The target was a NUDIX hydrolase from Acidobacteriota.

Target sequence: MKRDYPDRPLLGVGAVIVRNEQVLVVRRANPPLKGEWSIPGGLVETGETTREALVREIREETGLTVEPVEFIEVFERILHDADSRVQYHFVVIDYLCRIISGESCPGSDVSEMRWATFDDLQILGITPETRGVIRKGLNAAKKSTAFRTRS

Starting binder sequence: QPPPTPEEEKLMEEFLRFAKGQPSGKGTTIKKLIEAFVKEKGKSEEERAALLKYMPRIAYELSELLIH

In silico complex, binder last:
Amino acid sequence: MKRDYPDRPLLGVGAVIVRNEQVLVVRRANPPLKGEWSIPGGLVETGETTREALVREIREETGLTVEPVEFIEVFERILHDADSRVQYHFVVIDYLCRIISGESCPGSDVSEMRWATFDDLQILGITPETRGVIRKGLNAAKKSTAFRTRS
Amino acid sequence: QPPPTPEEEKLMEEFLRFAKGQPSGKGTTIKKLIEAFVKEKGKSEEERAALLKYMPRIAYELSELLIH
């Protein structure tokens, strides 16, 4: 998919997958920044809802089937070239997710997966913005422990 | 253009990590990010020139990092 000089902002999704007060983080298998940790996600394809894209991406990357439970946050990344033209424009929607089924199996773009506490995230090199989204997701999941949902 | 040296590859990775960590929601350019990185991390003029030389590759690679 062409990402530079897009006719429209590109729409992405990210998953804060929570279990036992920990978040699932994934390690990049390939350059750039091979070996860096983040939360899983990817681009929304034409014809998908954001929730459909998230379920597809998480299955591809982790082997897990998840349910997006709650919207967390939208963030935007806009990069201009030297002539002030918009070179990249991403809008990313993050959801709190729970695991429905499946066994963790790293996809080709993921070398490793880990359940991390919030305190682990800085040591893993997770960016401040992503740590903020994870904090919101973990807090929301604590409030949801009184809400019975399918697992 | 010749392929980057191992030292240039490491420099580009350091820059990408810096750029990925910058706040979202504010428009910027790759060149402005390079200048900020050079200033903040005390990079040499040679290192600055290397980043500018490989700017098309750096821009592409950064695009791979903009979604978590």
């Amino acid at each position: 998919m062409k990402r530079d000089y897009p006719d429209r902002p590109l729409l992405g999704v990210g998953a804060v997958i929570v279990r036992n007060e920990q978040v699932l983080v994934v390690r990049r298998a390939n350059p750039p920044l091979k070996g860096e940790w983040s939360i899983p996600g990817g681009l929304v394809e034409t014809g998908e809802t954001t929730r459909e894209a998230l379920v597809r991406e998480i299955r591809e990357e982790t082997g897990l089937t998840v349910e997006p439970v709650e919207f967390i946050e939208v963030f935007e990344r806009i990069l201009h070239d030297a002539d002030s033209r918009v070179q990249y424009h991403f809008v990313v929607i993050d959801y709190l997710c729970r695991i429905i089924s499946g066994e963790s199996c790293p996809g080709s773009d993921v070398s490793e997966m880990r359940w991390a506490t919030f305190d682990d995230l800085q040591i893993l090199g997770i960016t401040p913005e992503t740590r903020g989204v994870i904090r919101k997701g973990l807090n929301a999941a604590k409030k949801s422990t009184a809400f019975r949902t399918r697992s | 253009q010749p392929p980057p040296t191992p030292e240039e590859e490491k420099l580009m990775e350091e820059f990408l990590r810096f750029a990925k960590g910058q706040p979202s929601g504010k428009g910027t350019t790759i060149k402005k990010l390079i200048e900020a990185f050079v200033k903040e991390k005390g990079k040499s003029e040679e290192e600055r020139a290397a980043l500018l030389k490989y700017m098309p590759r750096i821009a592409y690679e950064l695009s791979e990092l903009l979604i978590h």

Every structure here was predicted, and every binding outcome was inferred from those predictions rather than measured.

## Design 1: Positions 20, 60 and 67

The replacements K20R/Y60R/I67S were predicted to be harmless but no help, so the starting binder remained the parent sequence. In binder helix 1, K20 had lain against target T127 and made a backbone hydrogen bond to target R77, whereas arginine only brushed that area. Position 60 grazed target Y88 either way. Serine gave up the packing of I67 against target G42, L43, F90 and V92, and the contacts did not explain why this cost so little.

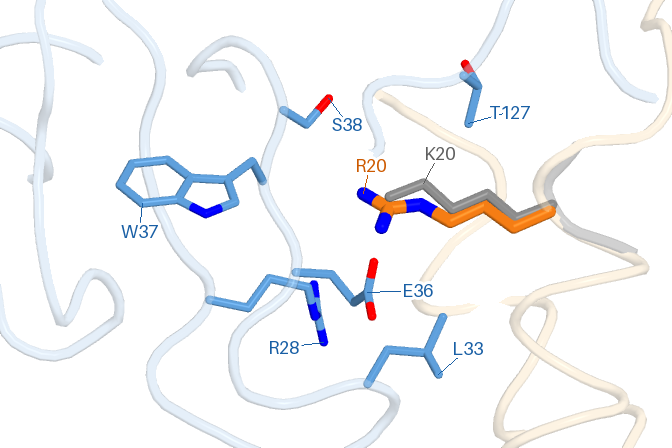
K20R, with the old side chain in gray, the new one in orange, and target R28, L33, E36, W37, S38 and T127 in blue. Here and below, any dashes link polar atoms that lie close in one sampled model; the text goes by what most predictions agree on, which may be fewer bonds.

## Design 2: Position 66

L66H was predicted to bind worse. The leucine, in binder helix 3, had rested against target R77 and F90, and with histidine the binder could not be placed reliably. A polar ring probably suited this site less well than a hydrophobic side chain did.

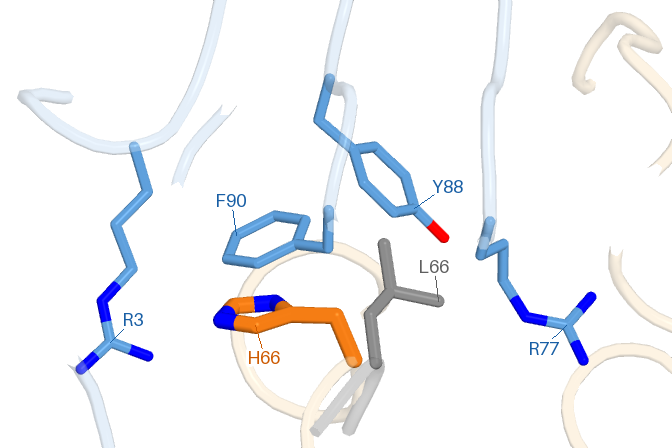
L66H with target R3, R77, Y88 and F90.

## Design 3: Positions 17 and 29

With R17A/T29W, the modelled interaction got weaker, and no trustworthy complex emerged. Binder R17 had formed a salt bridge with target E36, while T29, in the loop after helix 1, had touched target H80 and D81. Either the lost charge or the bulk of tryptophan could have been responsible.

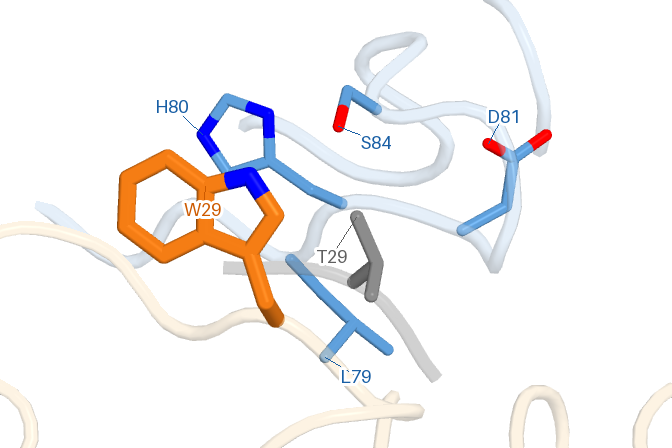
T29W with target L79, H80, D81 and S84.

## Design 4: Positions 16, 30 and 59

L16V/I30F/A59Q, one replacement in each helix, was less likely to bind, by the model. Binder L16 had met target L33, I30 had met target L79, and A59 had skimmed target Q87 and Y88. The new complex was too uncertain to show which change mattered.

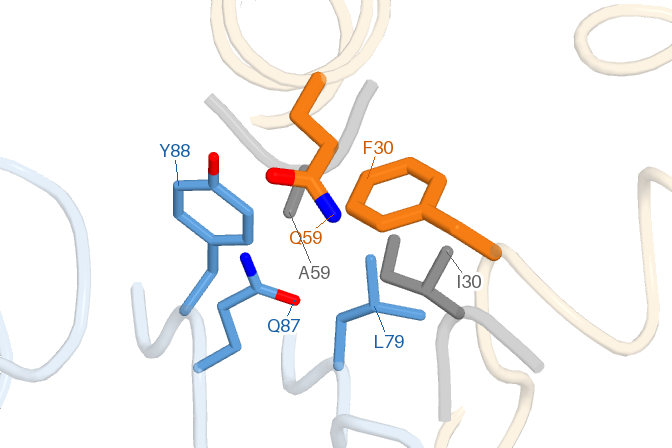
I30F/A59Q with target L79, Q87 and Y88.

## Design 5: Positions 24, 64 and 66

S24V/E64L/L66M was predicted to boost binding greatly and became the parent sequence. In the binder loop, S24 had hydrogen-bonded to target E76 and E129. Valine instead paired its backbone with target I78 and leaned against target L79. Binder G25 also let go of target E76, and G27 gained a backbone hydrogen bond to target H80, so the loop gripped farther along the target strand.

In helix 3, L64 traded a salt bridge with target R3 for packing against it, and still touched target P32. Flexible M66 kept the contacts with target R77 and F90, reached L79 and Y88 as well, and made a backbone hydrogen bond to R77. Both the new strand pairing and the broader hydrophobic contact may have helped, but no replacement was tested alone.

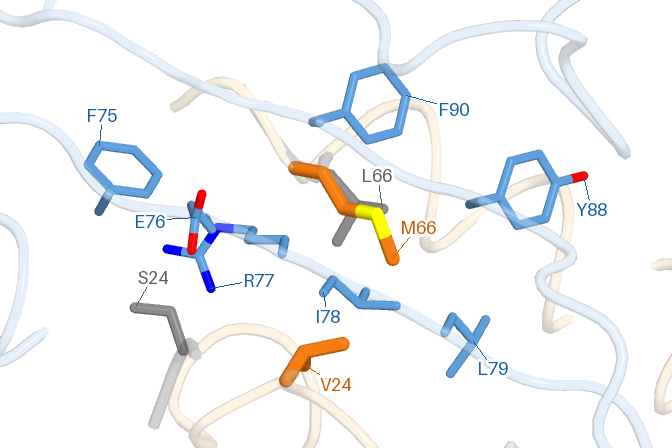
S24V/L66M with target F75, E76, R77, I78, L79, Y88 and F90.

## Design 6: Position 56

P56D was predicted to be helpful and was carried into the parent sequence. Neither residue made a lasting contact with the target, so the interface offered no explanation. Proline lacks a backbone amide hydrogen, and replacing it may have steadied binder helix 3.

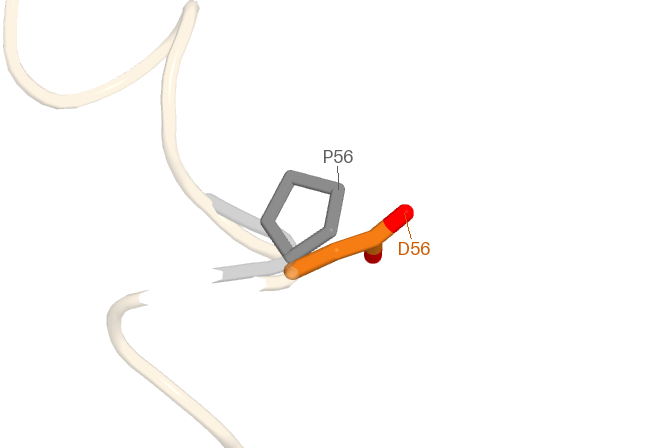
P56D, with no target residue near enough to be drawn.

## Design 7: Position 20

K20R on its own left predicted binding about the same and was not kept. Lysine and arginine, both long and positively charged, each lay against target T127. Binder M66 lost its contact with target Y88 at no evident cost.

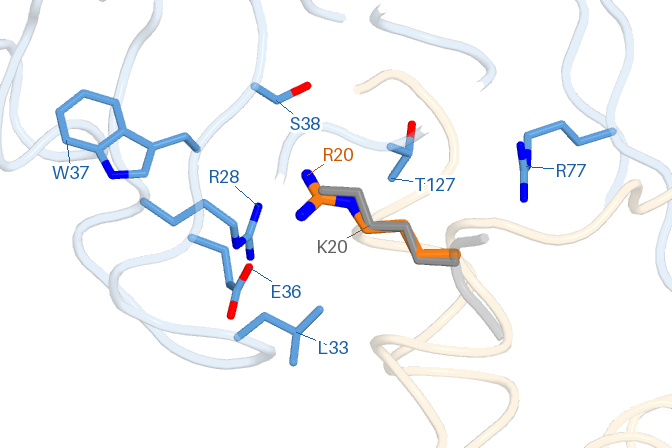
K20R with target R28, L33, E36, W37, S38, R77 and T127.

## Design 8: Positions 24 and 61

The modelled interaction held level with V24M/E61Y, and the parent sequence stayed. M24 rested on target R77 instead of L79 but preserved the backbone pairing with target I78, which may have mattered more than the side chain. Y61 met target P32 as glutamate had. Elsewhere, binder K20 gained a backbone hydrogen bond to target R77, while S63 and L64 slipped off target F90 and R3, respectively.

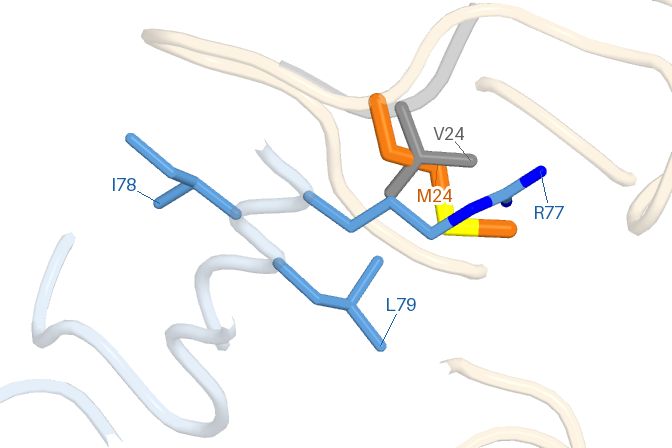
V24M with target R77, I78 and L79.

## Design 9: Positions 13, 59 and 63

E13L/A59S/S63D was predicted to diminish binding. Position 13 stayed at the fringe of target L33, S59 gained a hydrogen bond to target Q87, and D63 formed a salt bridge with target R3 but no longer reached F90. Binder I30, L64 and L65 lost packing against target L79, R3 and R28, respectively, although binder T28 and L62 gained some. Polar groups must shed water to pair up, so the new bonds may not have repaid what was lost.

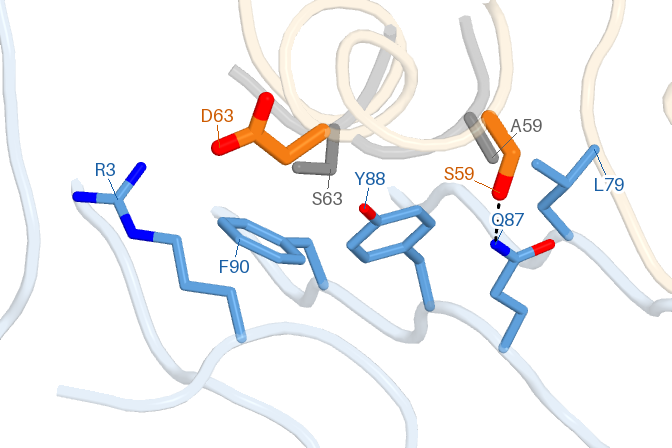
A59S/S63D with target R3, L79, Q87, Y88 and F90.

## Design 10: Positions 16 and 61

The pair L16F/E61D was predicted to be harmful. The larger F16 covered target P32 as well as L33, D61 still touched P32, and binder E13 gained contact with target L33. Only the packing of binder L64 against target R3 disappeared, so the contacts did not readily account for the decline.

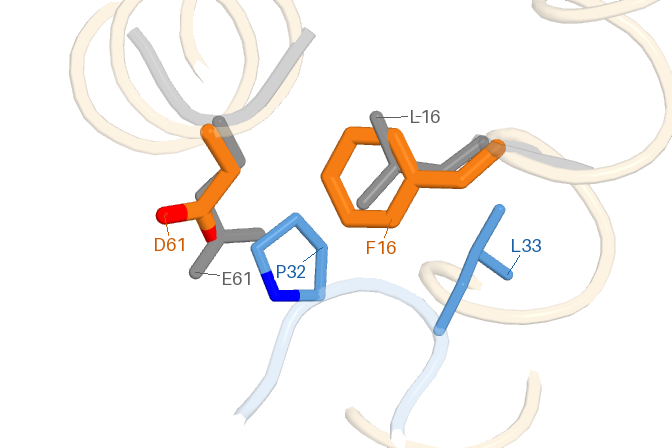
L16F/E61D with target P32 and L33.

## Design 11: Positions 17, 28 and 63

R17G/T28H/S63V was predicted to bind far worse. Glycine erased the salt bridge with target E36 and may have loosened helix 1, where L16 lost hold of target L33. H28 preserved the backbone pairing with target H80, and V63 stayed against target Y88 and F90 but lost a backbone hydrogen bond to R3. Binder V24 also came unpaired from target I78, and I30 left target L79. New contacts, including a backbone bond from I30 to target H80, apparently did not compensate.

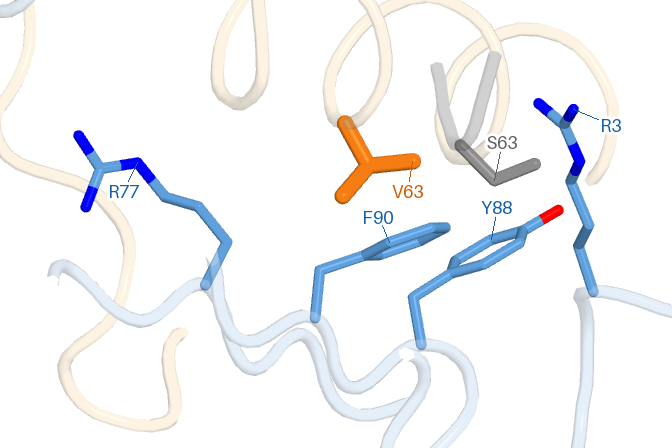
S63V with target R3, R77, Y88 and F90.

## Design 12: Position 62

L62F was predicted to be harmless, though it gave no reason to change the parent sequence. Leucine had no persistent target partner, and the larger ring only grazed target L79, suggesting a position at the margin of the interface. Binder S63 lost its contact with target F90.

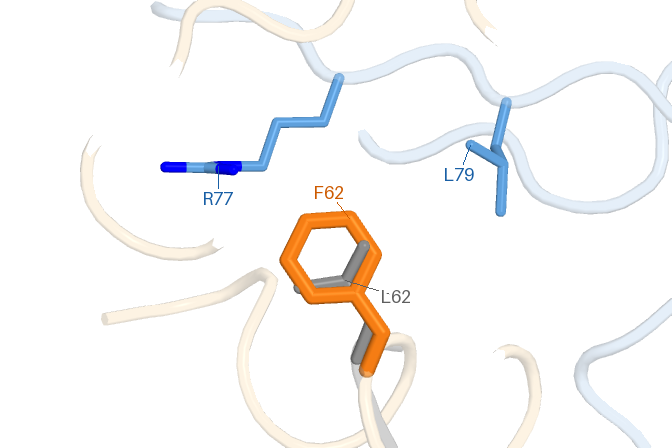
L62F with target R77 and L79.

## Design 13: Positions 65 and 66

By the model, L65I/M66L was about as likely to bind as the parent sequence, which was retained. I65 kept target L33 but lost R28 and P32. L66 kept target R77 and F90, lost L79 and Y88, and made a backbone hydrogen bond to R77. Hydrophobic character seemed to matter more here than exact shape, which also cautioned against crediting methionine alone for design 5.

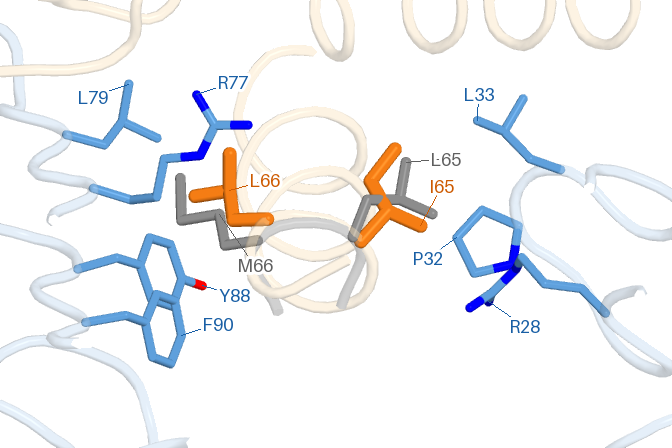
L65I/M66L with target R28, P32, L33, R77, L79, Y88 and F90.

## Design 14: Position 31

K31R made no appreciable difference to predicted binding and was set aside. This helix 2 replacement conserved the positive charge, and neither side chain engaged the target consistently.

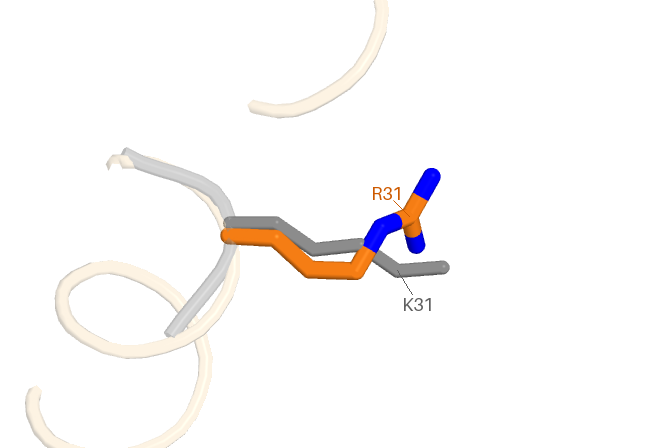
K31R, with no target residue within drawing distance.

## Design 15: Position 26

The modelled interaction weakened with K26M. The loop lysine had made only glancing contact with target I78 and H80, and methionine found no regular partner, while binder I30 lost its contact with target L79. A charged side chain may have suited this loop position better, though such slight contacts left the cause unclear.

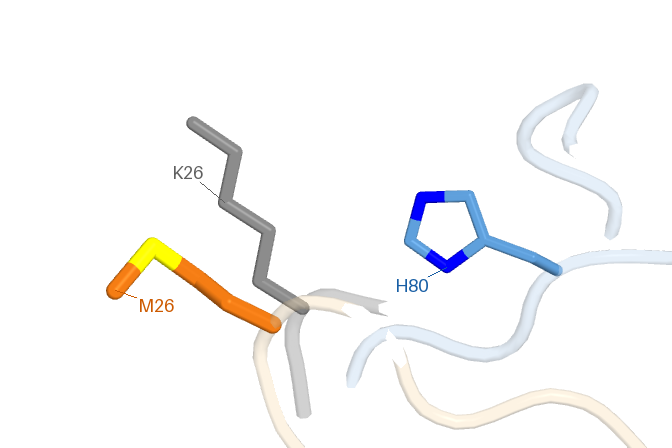
K26M with target H80.

## Design 16: Positions 24, 65 and 66

V24L/L65I/M66F was predicted to be neutral and was not adopted. L24 maintained the backbone pairing with target I78 while resting on R77 instead of L79. I65 held on to target R28 but not P32 or L33. F66 covered target R77, L79, Y88 and F90 as methionine had, suggesting that this patch had room for a nonpolar ring.

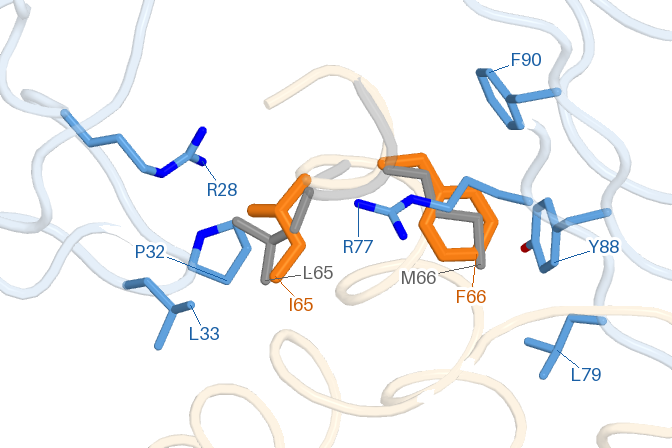
L65I/M66F with target R28, P32, L33, R77, L79, Y88 and F90.

## Design 17: Positions 20 and 58

K20R/I58L was predicted to bind better and became the parent sequence. R20 still lay against target T127, though close to the like charge of target R28. Position 58, in helix 3, had no sustained target contact before or after, and binder I30 lost its contact with target L79. None of this explained the gain. Since K20R alone had been neutral in the same parent sequence, I58L probably contributed, perhaps through packing within the binder, either by itself or together with R20.

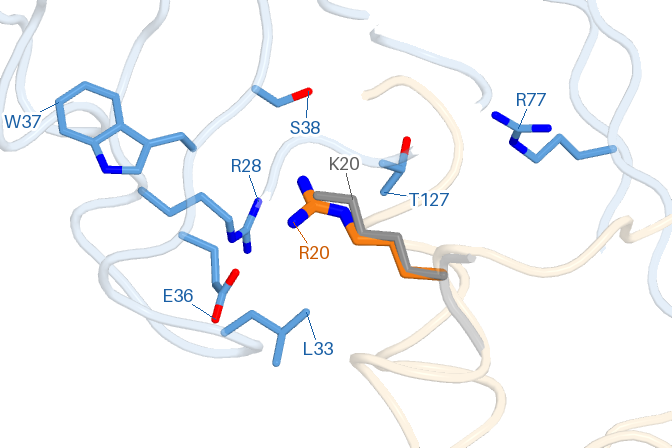
K20R with target R28, L33, E36, W37, S38, R77 and T127.

## Design 18: Positions 25 and 27

G25F/G27K made the binder far less likely to bind, by the model. The backbones of G25 and G27 had hydrogen-bonded to target I78 and H80, whereas F25 and K27 merely brushed target R77 and I78. The binder shifted, breaking the salt bridge from R17 to target E36 and pulling V24 off target I78 and L79. Glycine allows backbone angles that other residues resist, and the loop probably needed that freedom at one or both positions.

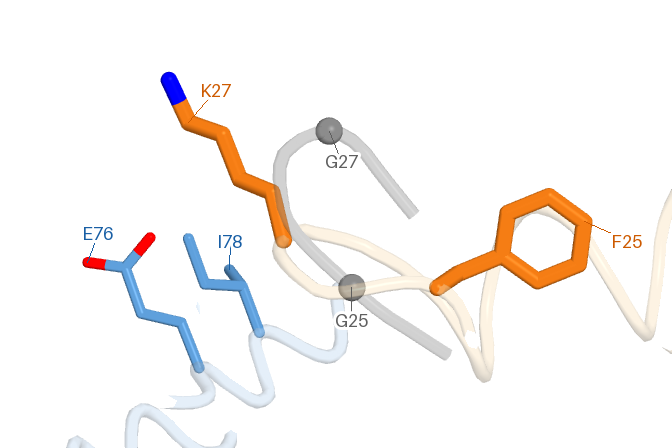
G25F/G27K with target E76 and I78, the old binder superimposed on the new pose.

## Design 19: Positions 59, 66 and 67

A59Q/M66T/I67E was predicted to diminish binding sharply. Q59 gained a hydrogen bond to target Q87, but the short, polar T66 kept only target F90, losing R77 and L79. E67 left the nonpolar patch of target G42, L43, F90 and V92 for a salt bridge with target R28. Stripping hydrophobic contact from neighbouring positions at once was a plausible cause, although the separate effects were not resolved.

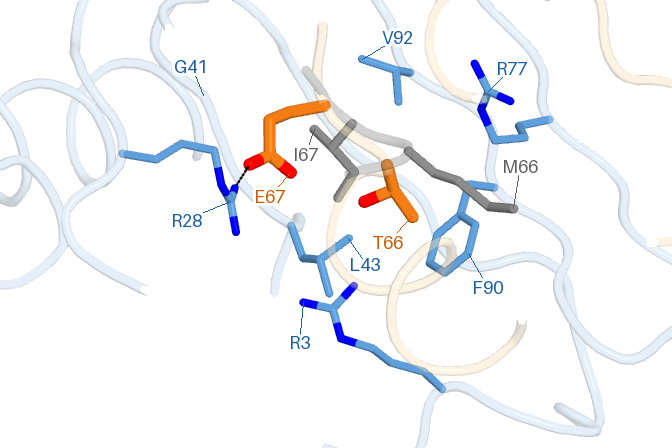
M66T/I67E with target R3, R28, G41, L43, R77, F90 and V92.

## The resulting binder

The best overall was design 17, which carried K20R/S24V/P56D/I58L/E64L/L66M. It was predicted to bind far better than the starting binder, with a confidently modelled interface.

Final sequence: QPPPTPEEEKLMEEFLRFARGQPVGKGTTIKKLIEAFVKEKGKSEEERAALLKYMDRLAYELSLLMIH

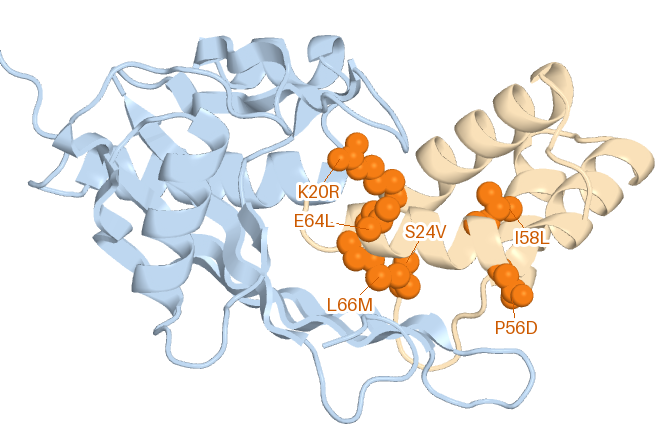
The whole final complex, with the target in pale blue, the binder in pale orange and the side chains that differ from the start as orange spheres.

## What the target wanted

The predictions favored a binder loop whose backbone paired with the target strand, through V24 and G25 to target I78 and through G27 and T28 to target H80. Valine, methionine and leucine all served at position 24, while the glycines and K26 were best left alone. In helix 1, the favored designs kept leucine at 16 against target L33 and arginine at 17 opposite target E36, though neither was varied alone. Lysine or arginine fitted position 20, beside target T127.

Near the C-terminus, the predictions favored hydrophobic side chains: L64 and L65 around target P32 and L33, methionine, leucine or phenylalanine at 66 against target R77 and F90, and I67 against target L43, F90 and V92, although one design tolerated serine there. Small S63 sat against target Y88, and H68, never varied, hydrogen-bonded to target S38, D94 and T130. Gains also came with D56 and L58, which lay off the interface.

The predictions disfavored polar residues at binder position 66, designs that removed R17 or the loop glycines, and designs that gained a salt bridge at the expense of hydrophobic packing.